Mutations in a helical minibinder against the ribosomal protein uS8m

The binder covers a surface of small ribosomal subunit protein uS8m, from Saccharomycetales, that spans one face of a helix near the N terminus, the loop that follows it, and the neighbouring strands. The target is a component of the mitochondrial ribosome.

Target sequence: MSLTKLGQTCAHLQNCSRVRMALTSIPYNKLHLKFAYNLYKNGFLTSLQKGSTKGPDVTPVEVTPDNIATRRLWLGMKYRENKPVLSTCRLVSKPSVRIILQVEELKKLCSGISVRLVKPLQPGELMLVRCGDDILEINEAIAKRRGGEVLCRVK

The starting design is an 89-residue minibinder that meets this surface with two helices.

Starting sequence: GIVEDFKQFILRYSFKSQTIVNLLEYTVDKAYRRAMEAARRLGGSSSVKRAIRRIRRRLIRIIDRIMMFFFRITNRLFRMLLRLIKALQ

Backbone model:
């Protein structure tokens, strides 16, 4: 999955939150699933469901080569006290300037130290790192002693 | 209501635009694979293979421009919806 498409997905979610959509979708693929799972796991989404272009699945549907093009991930947007839980979603690593950090550099970001013009992690902010085939939250990446590409930050 | 209809319109537009881009990318990938296979079978020179790669790169750039155009329109639609929501408050 290209960083350009991830950036568009981030902007889409931010737009949906601003207009207070309850439910939205993104294309079904492996990286979007990992991205959305991290948002759900960290409390930014109310739900994460497989579905079609018409909505979330009512009954389980097996993903096959015949239907993969129409498969979507349906995301429930979360709101508290009339404010969106997901307010901003932005790329850190961009196609023009990739940001790939070692574990020690990730630790600096969590400690309040800027690294290569990347501002440190803020309270309540989620920062996602691509470690090989995995997408990990920055503290998870540090705990597993894995560095990688800093994809995005969500608050 | 009109707000909900506008939300659904934006979502339908987004689905259609994403589908168009995906189809274009698939078509370019398929054409590229066939061209490279033909070049290998006919003993094509490295200059032929480089030309095929250059054409692929150009087509991908055009698709990226189309994708960014659709994305800018989607963002405008969200801005219009936000203004409508605020005007109805």
């Amino acid at each position: 999955m290209s960083l350009t498409k991830l950036g568009q997905t981030c902007a889409h979610l931010q737009n949906c939150s601003r207009v207070r959509m309850a439910l939205t979708s993104i294309p079904y693929n492996k990286l979007h699933l990992k991205f959305a799972y991290n948002l759900y796991k960290n409390g930014f989404l109310t739900s994460l469901q497989k579905g079609s272009t018409k909505g979330p699945d009512v009954t389980p549907v097996e993903v096959t080569p015949d239907n993969i093009a129409t498969r979507r991930l349906w995301l429930g947007m979360k709101y508290r006290e009339n404010k969106p839980v997901l307010s901003t979603c932005r790329l850190v690593s961009k196609p023009s300037v990739r940001i790939i950090l070692q574990v020690e550099e990730l630790k600096k970001l969590c400690s309040g130290i800027s690294v290569r013009l990347v501002k440190p992690l803020q309270p309540g902010e989620l920062m996602l790192v691509r470690c090989g085939d995995d997408i990990l939250e920055i503290n998870e990446a540090i705990a597993k002693r894995r560095g990688g590409e800093v994809l995005c930050r969500v608050k | 209501g009109i707000v909900e209809d506008f939300k659904q319109f934006i979502l339908r537009y987004s689905f259609k635009s994403q589908t168009i881009v995906n189809l274009l990318e698939y078509t370019v990938d398929k054409a590229y694979r066939r061209a490279m296979e033909a070049a290998r079978r006919l003993g094509g020179s490295s200059s032929v293979k480089r030309a095929i790669r250059r054409i692929r790169r150009r087509l991908i750039r055009i698709i990226d421009r189309i994708m960014m155009f659709f994305f800018r329109i989607t963002n405008r639609l969200f801005r219009m919806l936000l203004r409508l929501i605020k005007a109805l408050q």

All structures and binding outcomes here are computer predictions, not measurements. Each candidate is made from the running best, initially the starting design, and is compared with it. Mutations always refer to the binder.

The first candidate, K7L, replaces a lysine in the binder's first helix that rests against target Met21. It is predicted to leave the binder's hold on the target far looser. No reliable bound arrangement emerges, so the leucine has no contacts to describe. Leucine could in principle pack against methionine, which suggests that lysine's reach or positive charge also matters here.

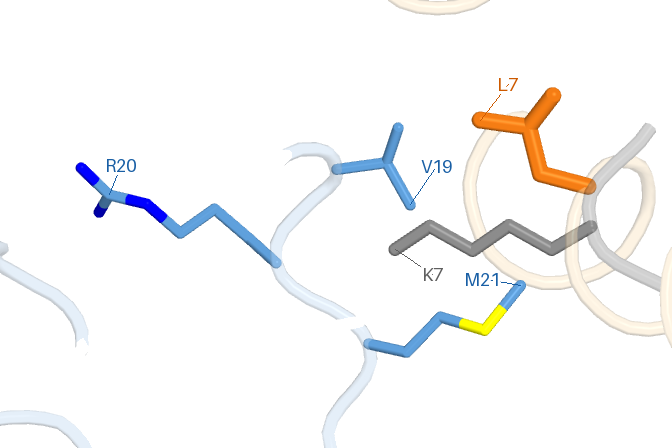
K7L is overlaid on the earlier design's pose, with the old side chain in gray, the new one in orange, and target Val19, Arg20 and Met21 in blue. These views use one predicted model apiece and draw its polar contacts as dashes; the text follows the consensus of the predictions, so the two can differ.

K7Y exchanges the same lysine, beside target Met21, for an aromatic residue. The computed binding call is a large loss. The binder again cannot be placed with confidence; a rigid ring may be a poor substitute for a flexible, charged chain next to this target loop.

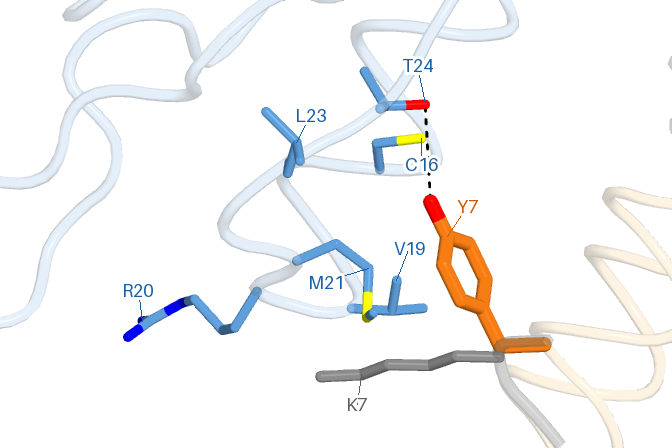
K7Y is shown with target Cys16, Val19, Arg20, Met21, Leu23 and Thr24.

N75L alters an asparagine in the binder's second helix that hydrogen-bonds to target Asn15. Predicted binding after N75L is much weaker, and the geometry of the complex is uncertain. Leucine is similar in size but cannot form that bond, so it probably leaves the target's amide without a polar partner.

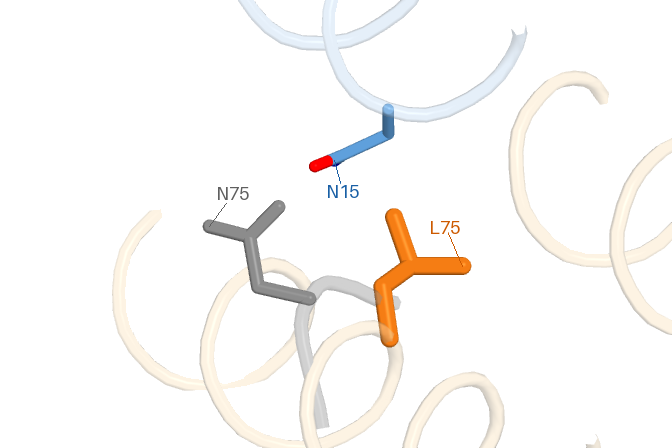
N75L is overlaid on the earlier pose beside target Asn15.

F71S removes a ring in the binder's second helix that lies against target Gln8 and Ala11. There is reason to expect that it makes binding neither appreciably stronger nor weaker. Serine touches Gln8 and hydrogen-bonds to it, while the Ala11 contact disappears, as does that between binder Leu82 and target Val19. The new bond may offset the lost packing. The mutation is not carried forward.

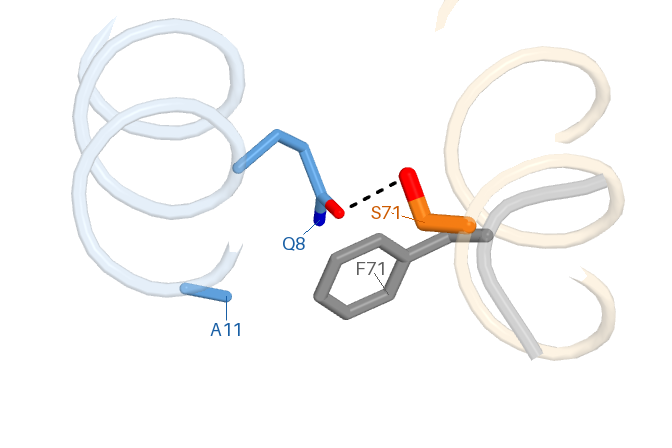
F71S is shown with target Gln8 and Ala11.

K7M+F71Q+N75E changes the binder residues that meet target Met21, Gln8 and Ala11, and Asn15, respectively. The combination leaves the modelled hold looser. The new side chains still reach Met21, Gln8 and Asn15, the last through a hydrogen bond, but binder Phe78 loses contact with target His12, Cys16 and Met21. Poorer seating of that ring may explain the result, though no single mutation can be blamed.

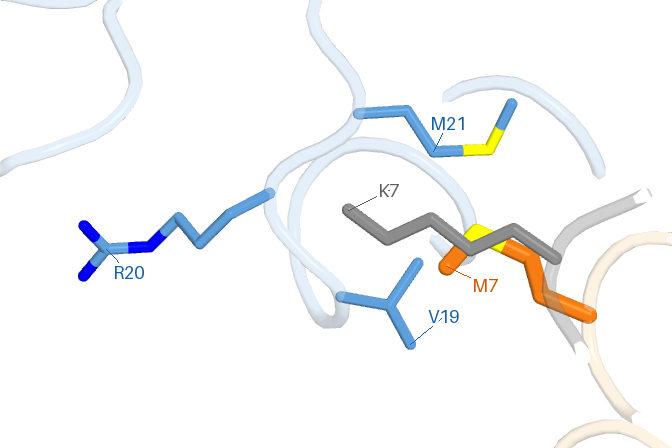
The K7M mutation of this candidate is shown with target Val19, Arg20 and Met21.

L81R replaces a leucine in the second helix that sits against target Val19. The predicted call is a large loss, with no dependable placement of the binder. Val19 is surrounded by binder Phe78, Leu81, Leu82 and Ile85, and a charged group is probably costly within this hydrophobic cluster.

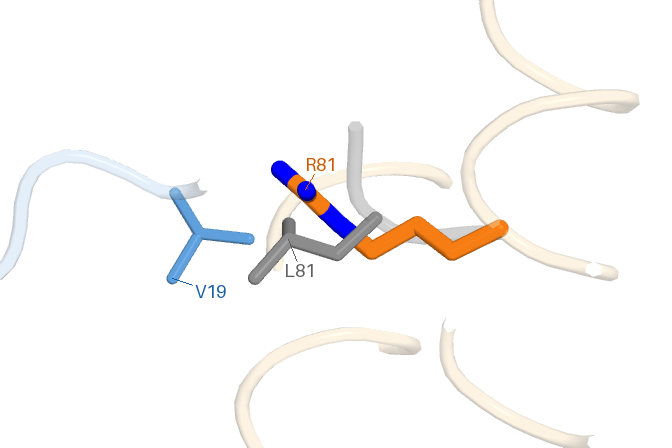
L81R is shown beside target Val19.

Q18M changes a glutamine in the first helix that touches target Pro27 and hydrogen-bonds to target Arg72. Binding after this mutation is computed to be much weaker, and the methionine's contacts cannot be assigned. Losing the bond to Arg72 may be more than the starting interface can tolerate.

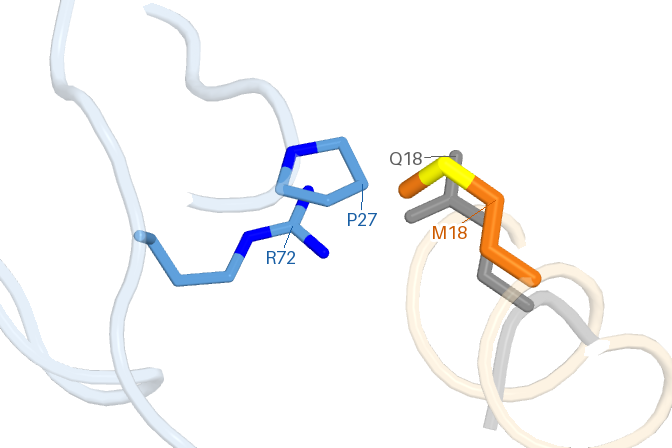
Q18M is overlaid on the earlier pose with target Pro27 and Arg72.

K7D+M68R+L81F alters the lysine beside target Met21, a methionine that grazes target Thr4 and Gln8, and the leucine against target Val19. The set is expected to make binding far weaker. No well-defined complex results. Charge reversal at binder position 7 and crowding near Val19 are plausible causes, but neither can be separated from the effect of the new arginine.

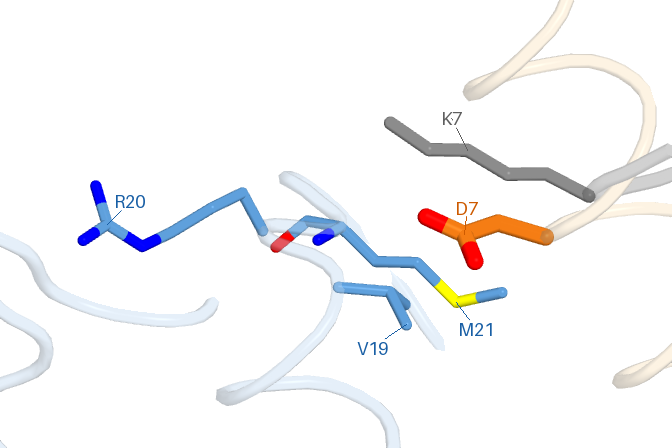
The K7D mutation is overlaid on the earlier pose with target Val19, Arg20 and Met21.

S46D changes a serine in the second helix that has no consistent contact with the target. It leaves the predicted hold far looser, without a trustworthy bound structure. The interface contacts do not explain this result.

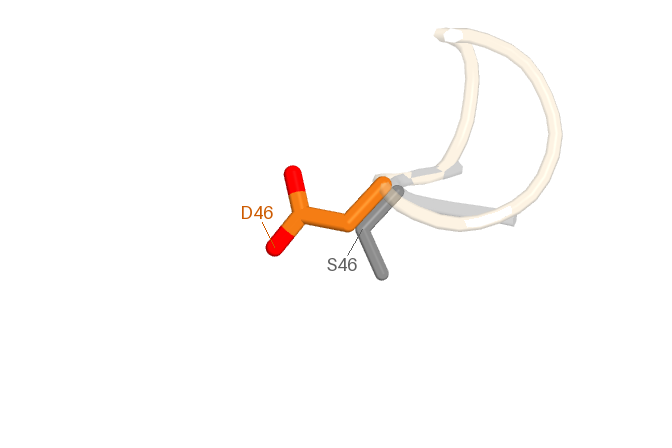
S46D is overlaid on the earlier pose, with no target residue near enough to be drawn.

T74E replaces a threonine, also in the second helix and also without a steady partner on the target. The computed binding call is a gain. Glutamate forms a hydrogen bond with target His12, probably because its longer side chain carries an acceptor across a gap that threonine cannot span. This candidate becomes the running best.

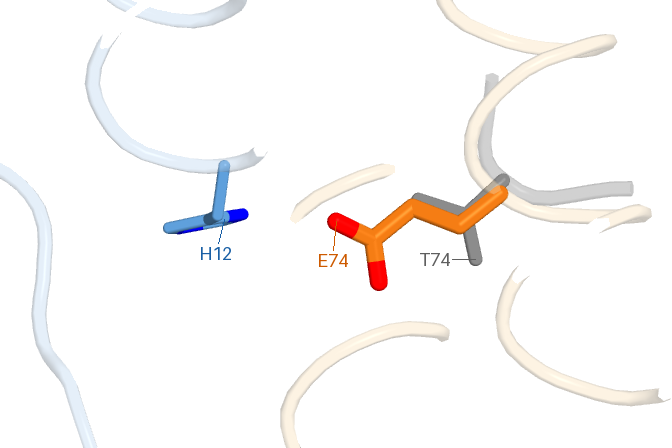
T74E is shown with target His12.

Q18M is now made in the design carrying Glu74, again removing the glutamine that meets target Pro27 and Arg72. Predicted binding after the mutation is stronger. Methionine lies against target Lys5; binder Leu11 gains contact with target Thr24, and binder Asn75 bonds to target Gln8. Meanwhile binder Met67 and Phe71 part from target Gln8 and Ala11, respectively. The same mutation fared badly without Glu74, so the bond to target His12 may steady the complex enough to permit this rearrangement. Q18M joins T74E in the running best.

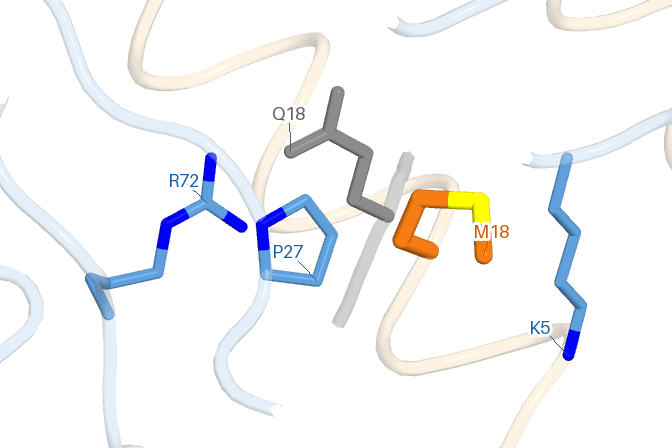
Q18M is shown with target Lys5, Pro27 and Arg72.

L11P replaces a leucine in the first helix that contacts target Met21 and Thr24. There is reason to expect much weaker binding. The binder has no convincing position on the target. Proline lacks the backbone amide hydrogen that a helix uses, so it probably distorts the helix as well as removing leucine's packing.

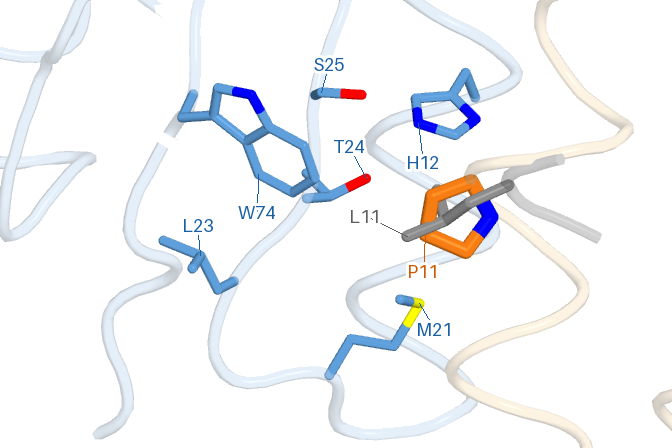
L11P is shown with target His12, Met21, Leu23, Thr24, Ser25 and Trp74.

E25L changes a glutamate in the first helix that forms a salt bridge with target Lys5. It leaves the modelled hold far looser than that of the running best. Leucine only brushes Lys5, binder Asn75 loses its bond to target Gln8, and binder Leu82 separates from target Val19. The charge pair appears to be an anchor that a hydrophobic side chain cannot replace.

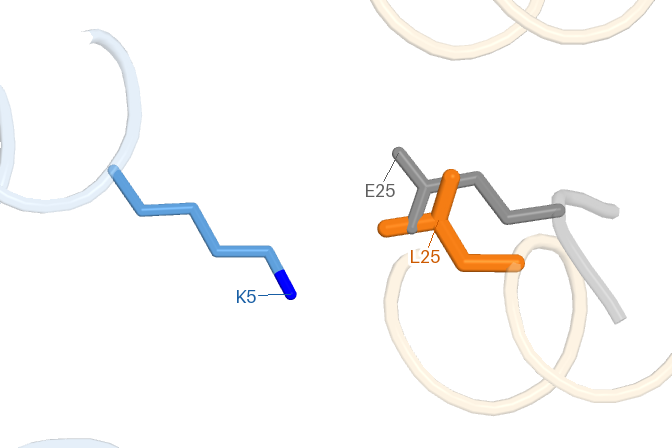
E25L is shown beside target Lys5.

K7R+E74N+I85M alters the binder residues that meet target Met21, His12 and Val19, respectively. The predicted call is a large loss. Arginine bonds to the backbone of target Val19 and lies along Arg20 and Met21, and methionine keeps the Val19 contact, but asparagine scarcely reaches His12. Binder Met67 and Phe71 regain target Gln8 and Ala11, whereas binder Leu11, Met18 and Asn75 lose their links to target Met21, Lys5 and Gln8, respectively. Given the earlier result for T74E, the missing His12 bond is a likely contributor, although it is not isolated here.

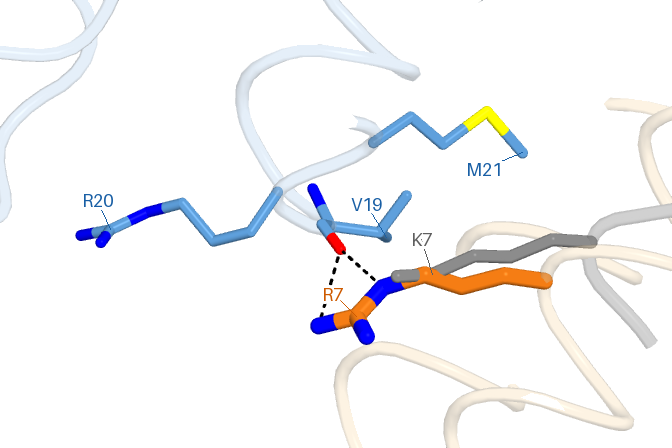
The K7R mutation of this candidate is shown with target Val19, Arg20 and Met21.

F71W enlarges a binder ring that now rests on target Thr4 and Gln8. Computed binding after F71W is weaker. Tryptophan covers target Gly7, Gln8 and Ala11, but binder Leu11, Met18 and Asn75 lose their respective links to target Thr24, Lys5 and Gln8. Since serine was tolerated here in the starting design, bulk seems to offer little, and too much may displace other parts of the interface.

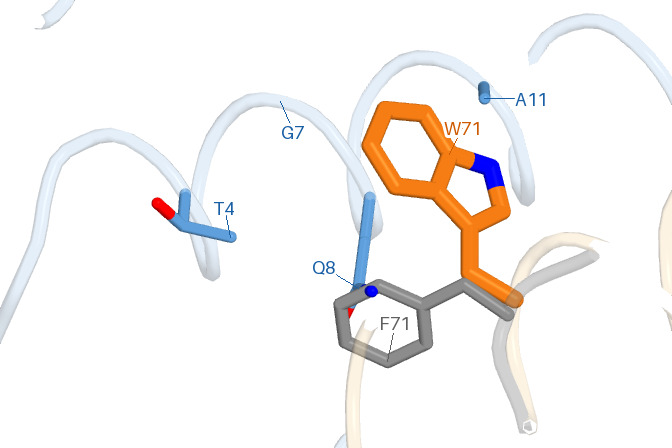
F71W is shown with target Thr4, Gly7, Gln8 and Ala11.

F15I replaces a phenylalanine in the first helix that contacts target Thr53 and Arg72. The mutation is expected to make binding stronger. Isoleucine keeps both partners and adds target Ser25 and Trp74. Binder Lys7 gains a bond to the backbone of target Arg20, and binder Met67 and Phe71 recover target Gln8 and Ala11. In exchange, binder Met18, Met67 and Asn75 give up target Lys5, Thr4 and Gln8, respectively. The smaller, branched side chain probably fits more closely against the target's strands. F15I is carried forward with T74E and Q18M.

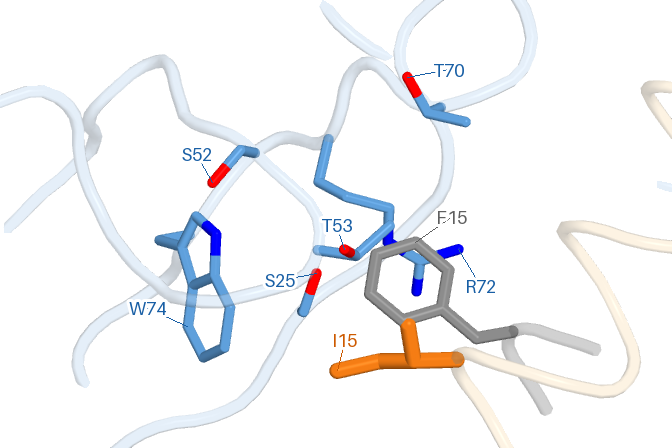
F15I is shown with target Ser25, Ser52, Thr53, Thr70, Arg72 and Trp74.

K7R+M18Q+Y26V lies wholly in the first helix. In the running best, binder Lys7 touches target Met21 and bonds to the backbone of Val19 and Arg20, binder Met18 rests on target Pro27, and binder Tyr26 skims target Pro65. The combination leaves the predicted hold tighter. Arginine keeps the Val19 backbone bond and lies against Arg20 and Met21. The restored glutamine touches Pro27 and bonds to target Arg72, while valine makes only glancing contact with target Ile68 and Ala69. The arginine's packing and the glutamine's bond are plausible contributors, but their shares are unknown. All three mutations are kept.

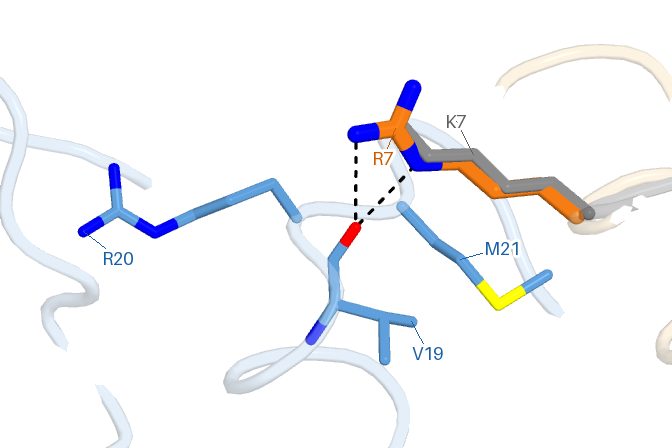
The K7R mutation of this combination is shown with target Val19, Arg20 and Met21.

This candidate is the best overall. It differs from the starting design by K7R+F15I+Y26V+T74E, its interface is modelled with confidence, and its predicted binding is far better.

Final sequence: GIVEDFRQFILRYSIKSQTIVNLLEVTVDKAYRRAMEAARRLGGSSSVKRAIRRIRRRLIRIIDRIMMFFFRIENRLFRMLLRLIKALQ

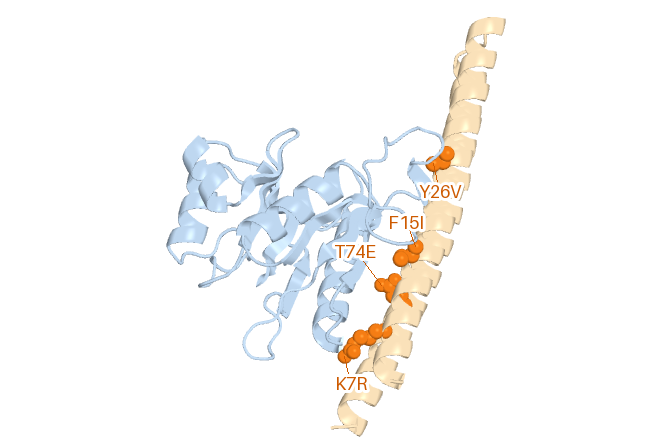
The whole final complex is shown with the target in pale blue, the binder in pale orange, and the side chains that differ from the start as orange spheres.

The predictions favor a binder that combines hydrophobic packing with well-placed polar partners. On the second helix, Phe78 lies among target His12, Asn15, Cys16, Val19 and Met21, and binder Leu81 and Ile85 extend the nonpolar cover over Val19. Beside them, binder position 74 does best with a glutamate long enough to reach target His12, and position 75 with an asparagine that bonds to target Asn15. Binder Met67 and Phe71 cover the region around target Gln8, where position 71 also tolerates serine in the starting design.

On the first helix, the predictions favor a long, positively charged residue at position 7, against the target's Val19 to Met21 segment, and aliphatic residues at positions 11 and 15, against the strands bearing target Thr24, Ser25 and Trp74. Binder Glu25 supplies the negative charge for target Lys5. Binder position 18 depends on context: glutamine bonds to target Arg72 in the best design, whereas methionine is favored only once Glu74 is present. Nearby, binder Asn22 and Leu23 meet target Ala69, although neither was varied.

The predictions disfavor leucine or tyrosine at binder position 7, proline at 11, tryptophan at 71, arginine at 81, and leucine in place of the polar partners at 25 and 75. They also disfavor aspartate at 46, so a position away from the interface cannot be assumed free to change.